Interviewer: A phenylalanine sits on a helix of our target, 60S ribosomal protein L17 from Plasmodium, facing a nanobody.

The target sequence, possibly a single domain, is MYNGAKGAGVDLRVHFKNTYEAARAIRRMKLLEAKKYLNDVIEKKRCVPFRKYNGGVGRTNQAKEFNHTQGRWPAKSCKFLLNILDNVQANAEVNIYMK

The starting nanobody, numbered sequentially, is QVQLVESGGGLVQPGGRLRLSCAASGFTGLIIQVQWYRQSPGTERELVAAIRILDGETDYGDSVKGRFTISRDNAKTTVYLEMNSLKPEDTATYYCSALGLPDDYWGRGTQVTVSS

Here is the predicted structure of the unmutated complex.
């Protein structure tokens, strides 16, 4: 059975790195701003700057707003983070202070 | 203000087992995923295992797959690394790290030594 969200074990490890970079991009954003940004990334209107896991990452003019050169559009990680943000108030298992 | 504290390290014989714990205190933000890393002297830090806290999805480094298990308790304040069939090459300082919002966090590390 194909798992479209995850793929092989190598994809899982890339998924964790992509989630790291996307989370770092939104860490200082307010909740509504973060949701808009993540949707913009999914639509390739803005990128996620790749700073720590940047080996082999291409350059894009969209990284300029972050004073960086390398960026990607990790849609699966952005959708994962959006799901978290959509459920932040309903998730009693997590303490969240995004303002 | 968030502190991650590793525990459970020690000296163990080859083939033995250990359980590492990573406990968070003072936490006021969202934890997205937790990773265990290890580092031996003179080497770069190696990703050992990771877990996404909300959905429980896990991943492992190739050298530990099948021998190590990462898990979390239901209170979500502690993440564990169960280490079975330990080998001398597993000897390292083990660190837990939490990717969160607004910040990520690192523990101080716990030593695991696998020796006859």
């Amino acid at each position: 059975m194909y798992n479209g969200a995850k793929g092989a074990g190598v994809d899982l490890r890339v998924h964790f790195k992509n989630t790291y970079e996307a989370a770092r991009a939104i860490r200082r954003m307010k909740l509504l701003e973060a949701k808009k940004y993540l949707n913009d990334v999914i639509e390739k209107k803005r990128c996620v700057p790749f700073r720590k896991y940047n080996g082999g990452v291409g350059r894009t003019n969209q990284a300029k707003e972050f004073n960086h050169t390398q960026g990607r559009w990790p849609a699966k990680s952005c959708k994962f983070l959006l799901n978290i943000l959509d459920n932040v108030q309903a998730n009693a298992e997590v303490n969240i202070y995004m303002k | 203000q968030v502190q991650l504290v590793e525990s459970g390290g020690g000296l163990v014989q080859p083939g033995g087992r250990l359980r590492l714990s990573c406990a968070a205190s003072g936490f006021t933000g969202l934890i997205i995923q937790v990773q265990w890393y290890r580092q031996s002297p003179g080497t770069e830090r190696e990703l050992v295992a990771a877990i996404r806290i909300l959905d429980g999805e896990t991943d492992y480094g190739d050298s530990v797959k099948g021998r190590f298990t990462i898990s979390r308790d239901n209170a979500k304040t502690t993440v564990y690394l169960e280490m079975n069939s330990l080998k001398p090459e597993d000897t390292a300082t083990y660190y837990c790290s939490a990717l969160g919002l607004p910040d990520d966090y690192w523990g101080r590390g716990t030593q695991v030594t696998v020796s006859s």

What surrounds that phenylalanine?

Designer: It is target F16, touched by binder Q33, A50, R52 and D59. Nearby, CDR1 and CDR2 meet target F80, L81 and I84, while CDR3 aspartates pair with target R24 and R27. Every structure and binding effect here is calculated, not measured.

Interviewer: Each candidate is compared with the parent, the best design so far. Take F27->W in CDR1 and L54->A in CDR2. F27 has no stable contact, while L54 rests on target I84.

Designer: Predicted binding is stronger, so both mutations stay. The pose shifts, and A54 meets target F80 as well as I84, while W27 finds no steady partner. A smaller side chain may let CDR2 settle closer.

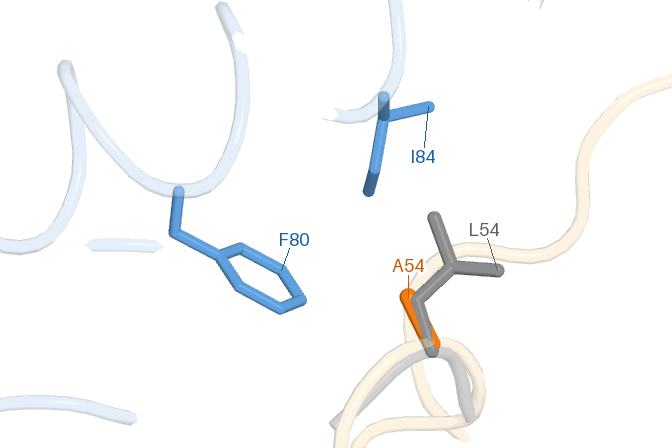
L54->A by target F80 and I84, with the old side chain gray, the new one orange and target residues blue. Dashes in these pictures mark polar contacts in a single prediction; the text follows the consensus of the predictions, so the two can differ.

Interviewer: What about L30->G and R52->D? L30 touches target V88; R52 lies against target F16 and F80 and hydrogen-bonds to T19.

Designer: The pair is expected to hurt. In a shifted pose, both new residues only graze the target, and binder D59 leaves F16. Shortening them probably removes useful nonpolar contact.

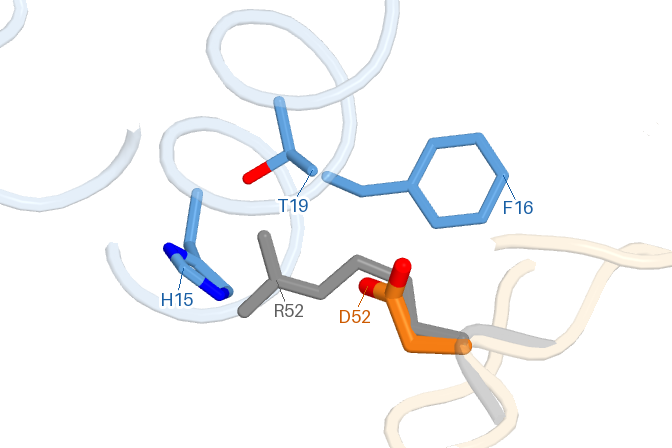
R52->D near target H15, F16 and T19.

Interviewer: Consider D59->L, L99->V and L101->N. D59 touches target F16 and holds R13 by a salt bridge and a backbone hydrogen bond. In CDR3, L99 meets target Y20 and A23, and L101 meets I26 and R27.

Designer: That is a large predicted loss, with no reliable pose. Leucine cannot make the aspartate's polar bonds, and both CDR3 mutations reduce hydrophobic bulk, so any could be responsible.

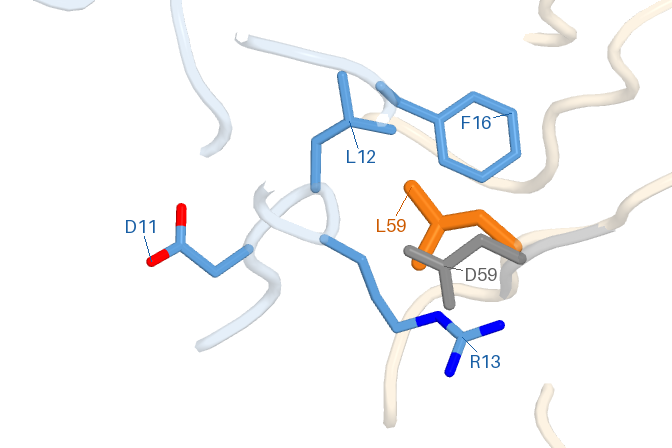
D59->L overlaid on the parent's pose, by target L12, R13 and F16.

Interviewer: And L30->I with R52->L? The parent still has L30 on target V88, and R52 on F16, F80 and T19.

Designer: The modelled interface improves, and this becomes the parent. I30 reaches target I84, V88 and V94. L52 gives up the T19 bond but keeps both phenylalanines, whose rings plausibly suit an uncharged neighbour.

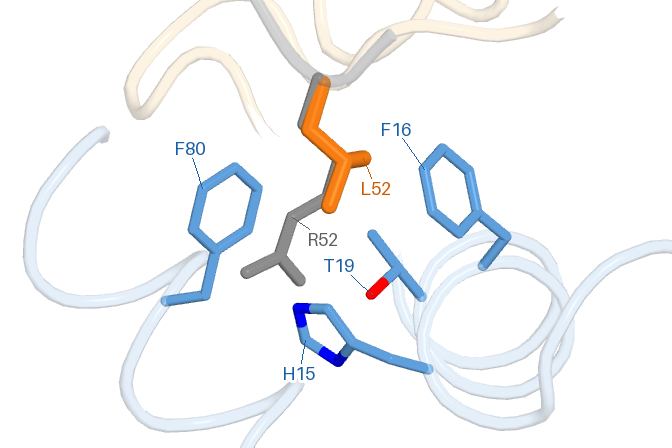
R52->L among target H15, F16, T19 and F80.

Interviewer: Now I30->K, I51->L and L99->W. I30 sits on that nonpolar patch, I51 brushes target F16, and L99 contacts target Y20 and A23.

Designer: Predicted binding is far weaker, and the nanobody has no dependable placement. Lysine may put a charge on a greasy surface, or tryptophan may be too broad for its space.

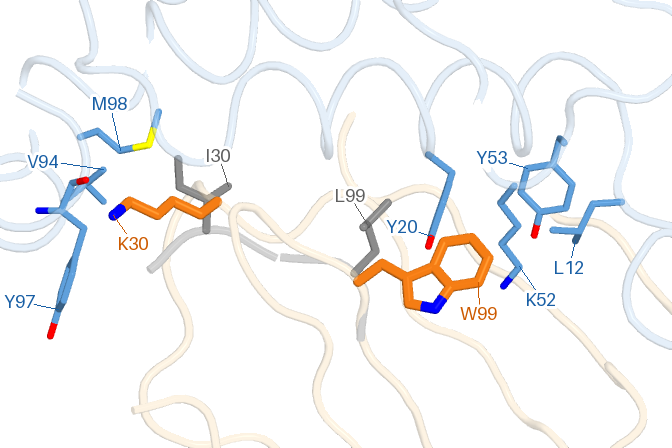
L99->W and I30->K overlaid on the parent's pose, with target Y20, Y53, V94 and Y97.

Interviewer: How do D55->Y, L101->K and D104->A fare? D55 grazes target F80, L101 touches target A23, I26, R27 and M98, and D104 pairs with target R24.

Designer: The modelled interface deteriorates sharply, and the pose is different. Y55 lands on target F16 and Y20, K101 on N83 and I84, and A104 near V88 and V94. Losing a salt bridge and charging a hydrophobic anchor probably undermine the original arrangement.

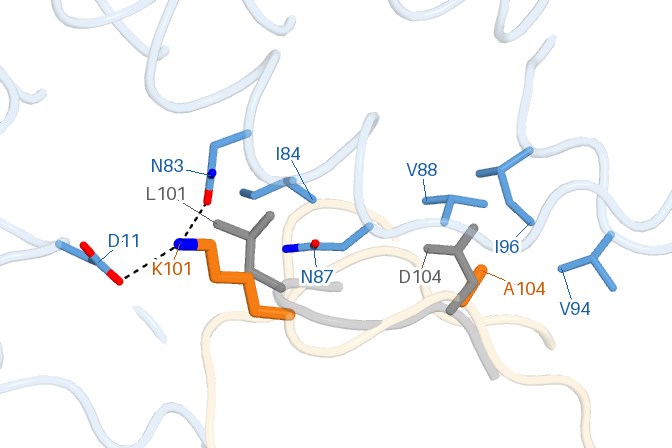
L101->K and D104->A with target N83, I84, V88 and V94.

Interviewer: Next come T28->W, G29->S and P102->D. T28 has no lasting contact, G29 skims target V94, and P102 makes a backbone hydrogen bond with target R27.

Designer: They are predicted to improve binding, and all are kept. The new side chains touch little, but the pose shifts: binder W27 now lies on target E93 and Y97, and binder G100 bonds to R27. Some contacts go, including binder I30 with V88. The benefit may be indirect, through loop shape.

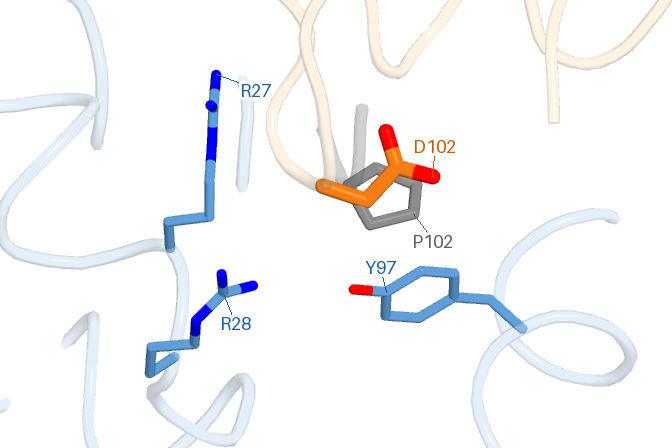
P102->D near target R27, R28 and Y97.

Interviewer: What happens with A50->F, I51->V and D59->L? A50 touches target F16, I51 only lightly, and D59 meets target L12, F16 and the R13 backbone.

Designer: Predicted binding is weaker. F50 still touches F16, V51 has no steady contact, and L59 rests on R13 without the hydrogen bond. As the pose moves, binder L52 loses F16, perhaps crowded by the added ring.

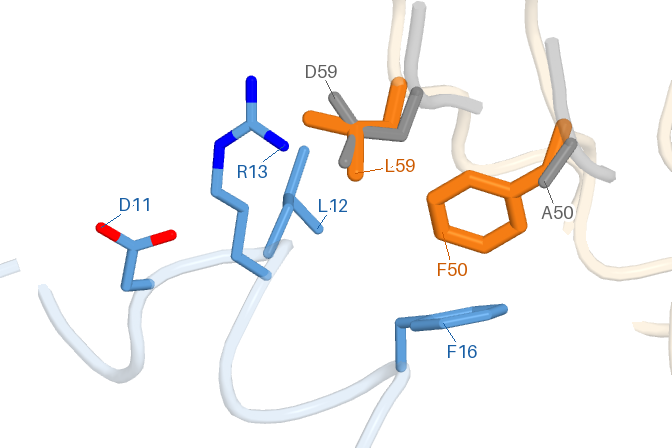
D59->L and A50->F by target L12, R13 and F16.

Interviewer: Suppose we take L52->I and D103->S. L52 contacts target H15, F16 and F80; D103 has a backbone hydrogen bond with target R27.

Designer: A predicted loss follows. S103 keeps that bond, but I52 retains only H15. Isoleucine branches nearer the backbone and may fit the rings less well, though the lost charge could also matter.

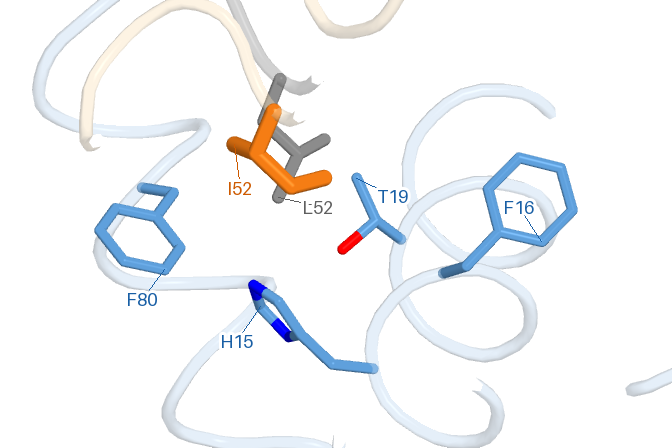
L52->I beside target H15, F16 and F80.

Interviewer: And T58->E, L101->V and D102->E? T58 has a backbone bond with target R13, L101 now lies on target I84 and L85, and D102 skims target R27, R28 and Y97.

Designer: These are expected to hurt. E58 keeps the bond and E102 adds one to Y97, but V101 touches target M98 instead of I84 and L85. Valine may be too short to reach them.

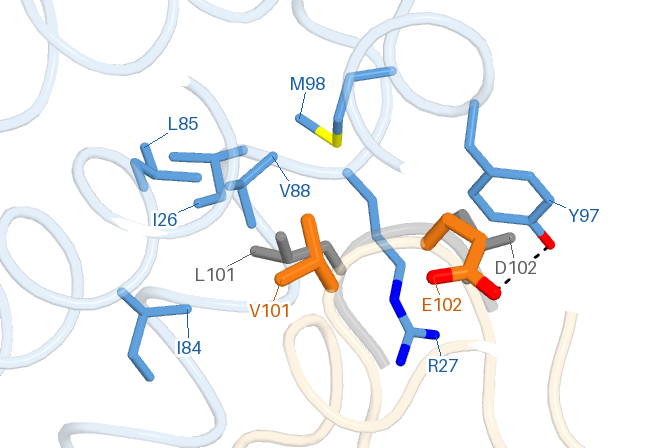
L101->V and D102->E with target I84, L85, Y97 and M98.

Interviewer: Take D102->E again, with W27->V and I32->N. Besides D102's light contacts, W27 covers target E93 and Y97, and I32 sits against target L81 and I84.

Designer: The predicted loss is severe, leaving no trustworthy pose. Valine lacks the broad ring, and asparagine puts a polar group against hydrocarbon, so CDR1 plausibly loses its footing.

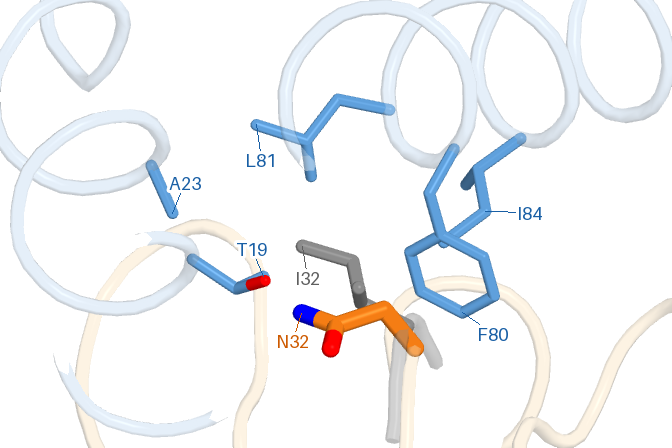
I32->N near target F80, L81 and I84.

Interviewer: What of G26->K, T58->L and D59->Q? G26 has no regular partner, T58 and D59 both bond to target R13, and D59 also touches L12 and F16.

Designer: The modelled interface deteriorates. K26 stays unengaged, and Q59 keeps the aspartate's contacts while adding a bond to the target D11 backbone. However, L58 loses its bond and binder W27 leaves target Y97, which may outweigh that.

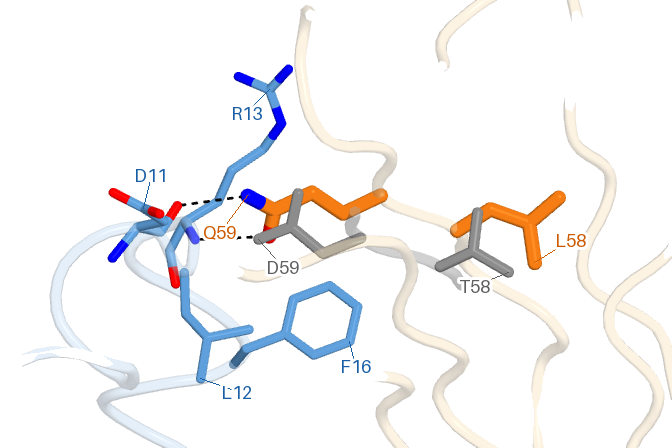
D59->Q and T58->L by target D11, L12, R13 and F16.

Interviewer: Then D55->P and D59->E? D55 rests on target F80, and D59 holds target L12, R13 and F16.

Designer: They are predicted to impair binding. P55 still meets F80, but E59 keeps only F16. The charge is unchanged at 59, so the aspartate's geometry may matter, although proline could also distort the loop.

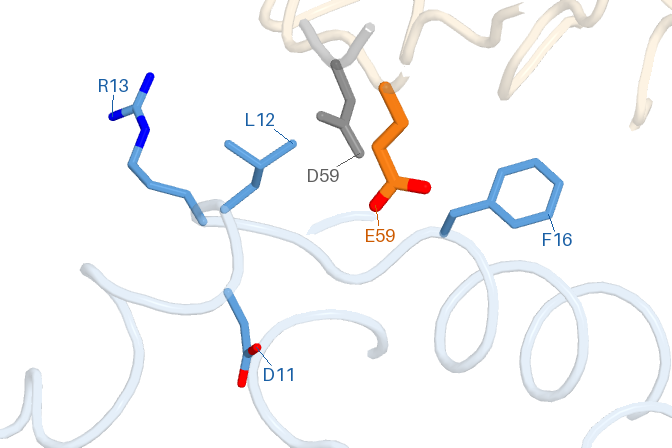
D59->E beside target L12, R13 and F16.

Interviewer: How about G100->E and D102->N? G100 bonds through its backbone to target R27, and D102 brushes target R27, R28 and Y97.

Designer: Predicted binding weakens. E100 keeps the bond, and N102 touches Y97 and bonds to the target I96 backbone. Binder W27 loses Y97 and binder E57 loses target F16, but these exchanges don't clearly explain the result.

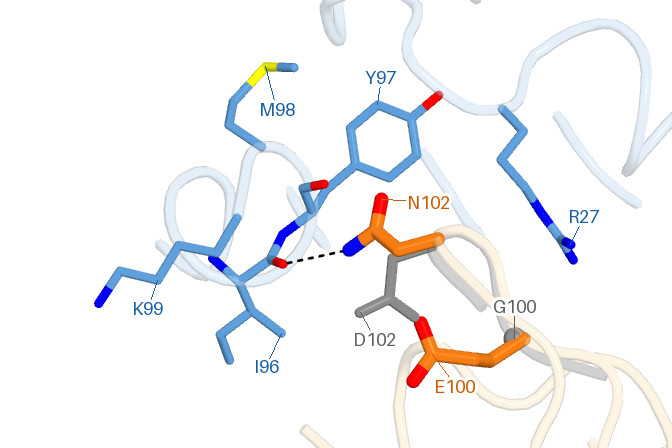
D102->N and G100->E near target R27, I96 and Y97.

Interviewer: Consider E57->D and L99->Y. E57 touches target F16 and pairs with K76; L99 lies on target Y20 and A23.

Designer: This is a predicted gain, and both carry forward. D57 keeps F16 and switches its salt bridge to target R13. Y99 preserves the leucine's contacts and hydrogen-bonds to the Y20 backbone. Either new polar link could contribute.

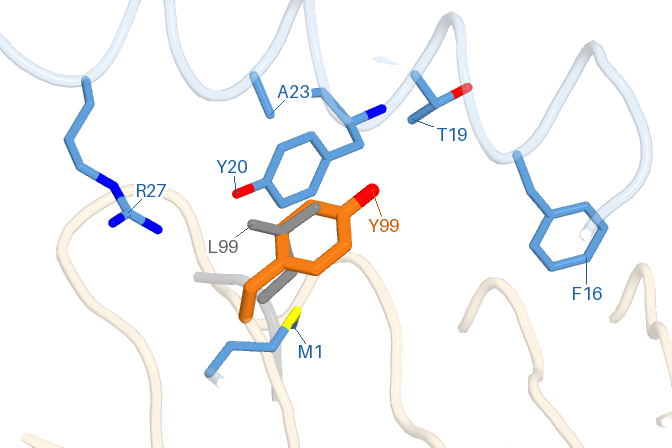
L99->Y by target T19, Y20 and A23.

Interviewer: What about L52->G with Y99->L? L52 covers target F16 and F80, and Y99 has those contacts with target Y20 and A23.

Designer: Together they are expected to hurt. G52 scarcely reaches the rings, L99 lacks the hydrogen bond, and binder A54 leaves target I84. Both mutations seem to remove something useful.

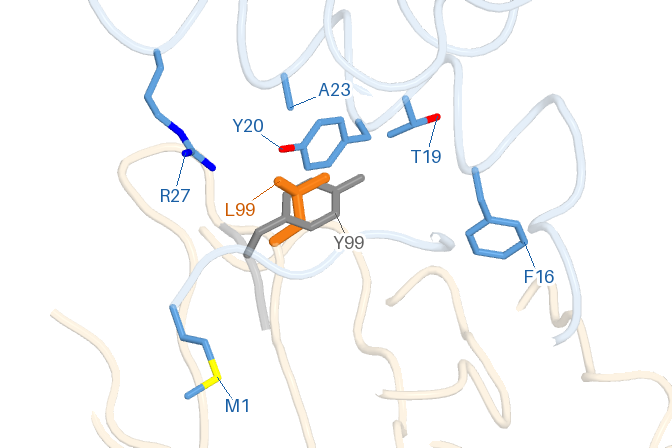
Y99->L by target T19, Y20 and A23.

Interviewer: And Q33->M, L52->R and D103->G? Q33 touches target F16, L52 touches F16 and F80, and D103 has its backbone bond with target R27.

Designer: Predicted binding is weaker. M33 adds target Y20, R52 regains T19, and G103 keeps the bond. Yet binder L101 loses target I84, and binder D104 its bridge to R24. A more flexible CDR3 may be the cause.

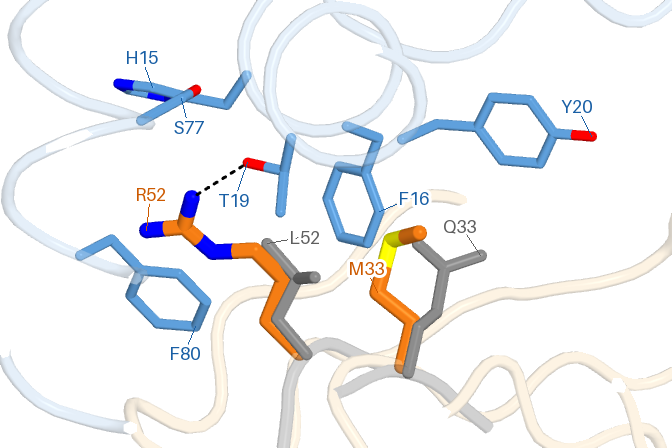
L52->R and Q33->M among target F16, T19, Y20 and F80.

Interviewer: What do D59->Y and L101->W do? D59 holds target L12, R13 and F16, while L101 contacts target I84, L85 and M98.

Designer: They are predicted to impair binding greatly. W101 spreads across target I26, L81, I84, L85, V94 and Y97, but the pose shifts. Y59 has no stable contact, binder D57 loses its R13 bridge, and binder I32 leaves I84. The bulkier rings may push their neighbours out of place.

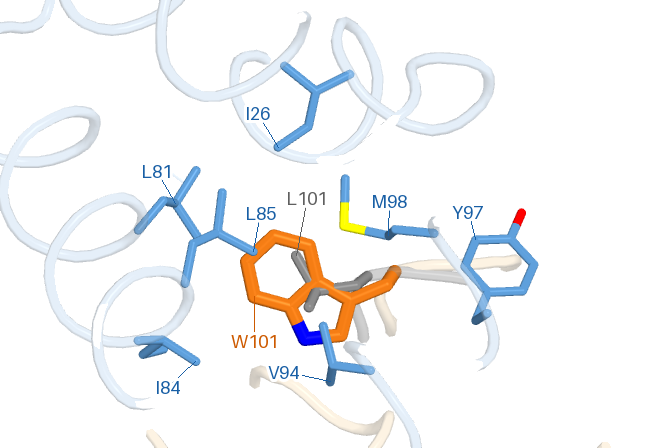
L101->W among target I26, L81, I84, L85, V94 and Y97.

Interviewer: Which design comes out best overall?

Designer: The one carrying F27->W, T28->W, G29->S, L30->I, R52->L, L54->A, E57->D, L99->Y and P102->D. Its modelled interface is confident, and its predicted binding is far stronger than the start's.

Its sequence is QVQLVESGGGLVQPGGRLRLSCAASGWWSIIIQVQWYRQSPGTERELVAAILIADGDTDYGDSVKGRFTISRDNAKTTVYLEMNSLKPEDTATYYCSAYGLDDDYWGRGTQVTVSS

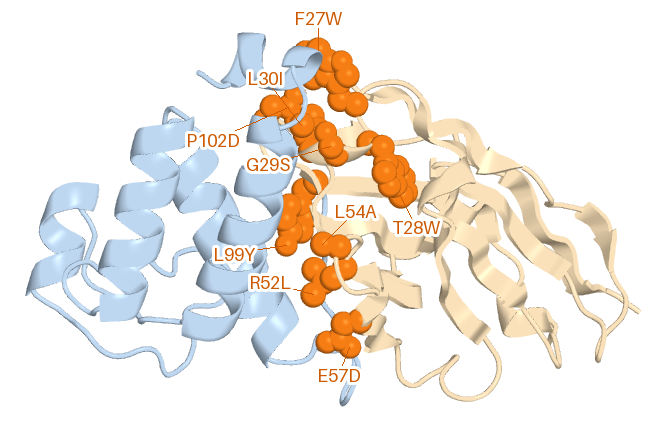
The final complex, with the target pale blue, the binder pale orange and the mutated side chains as orange spheres.

Interviewer: So what does this target want from a binder?

Designer: The predictions favor a well-fitted hydrophobic centre. Binder L52 covers target F16 and F80, with small alanines at 50 and 54. Binder I32 and L101 meet the patch formed by target L81, I84 and L85. Aromatics lie alongside: binder W27 on target E93, V94 and Y97, and binder Y99 on target Y20 and A23.

They also favor short acidic side chains at the edges. Binder D57 pairs with target R13, D59 bonds to that residue's backbone, and binder D104 pairs with target R24 and R27.

Avoid polar or charged replacements at binder 30, 32 and 101, shrinking 27 or 52, and tryptophan at 99 or 101. Every candidate that replaces D59 or L101 has weaker predicted binding, even when it adds contacts. Since mutations always come in groups, these preferences are inferences, and no single mutation can claim the credit or the blame.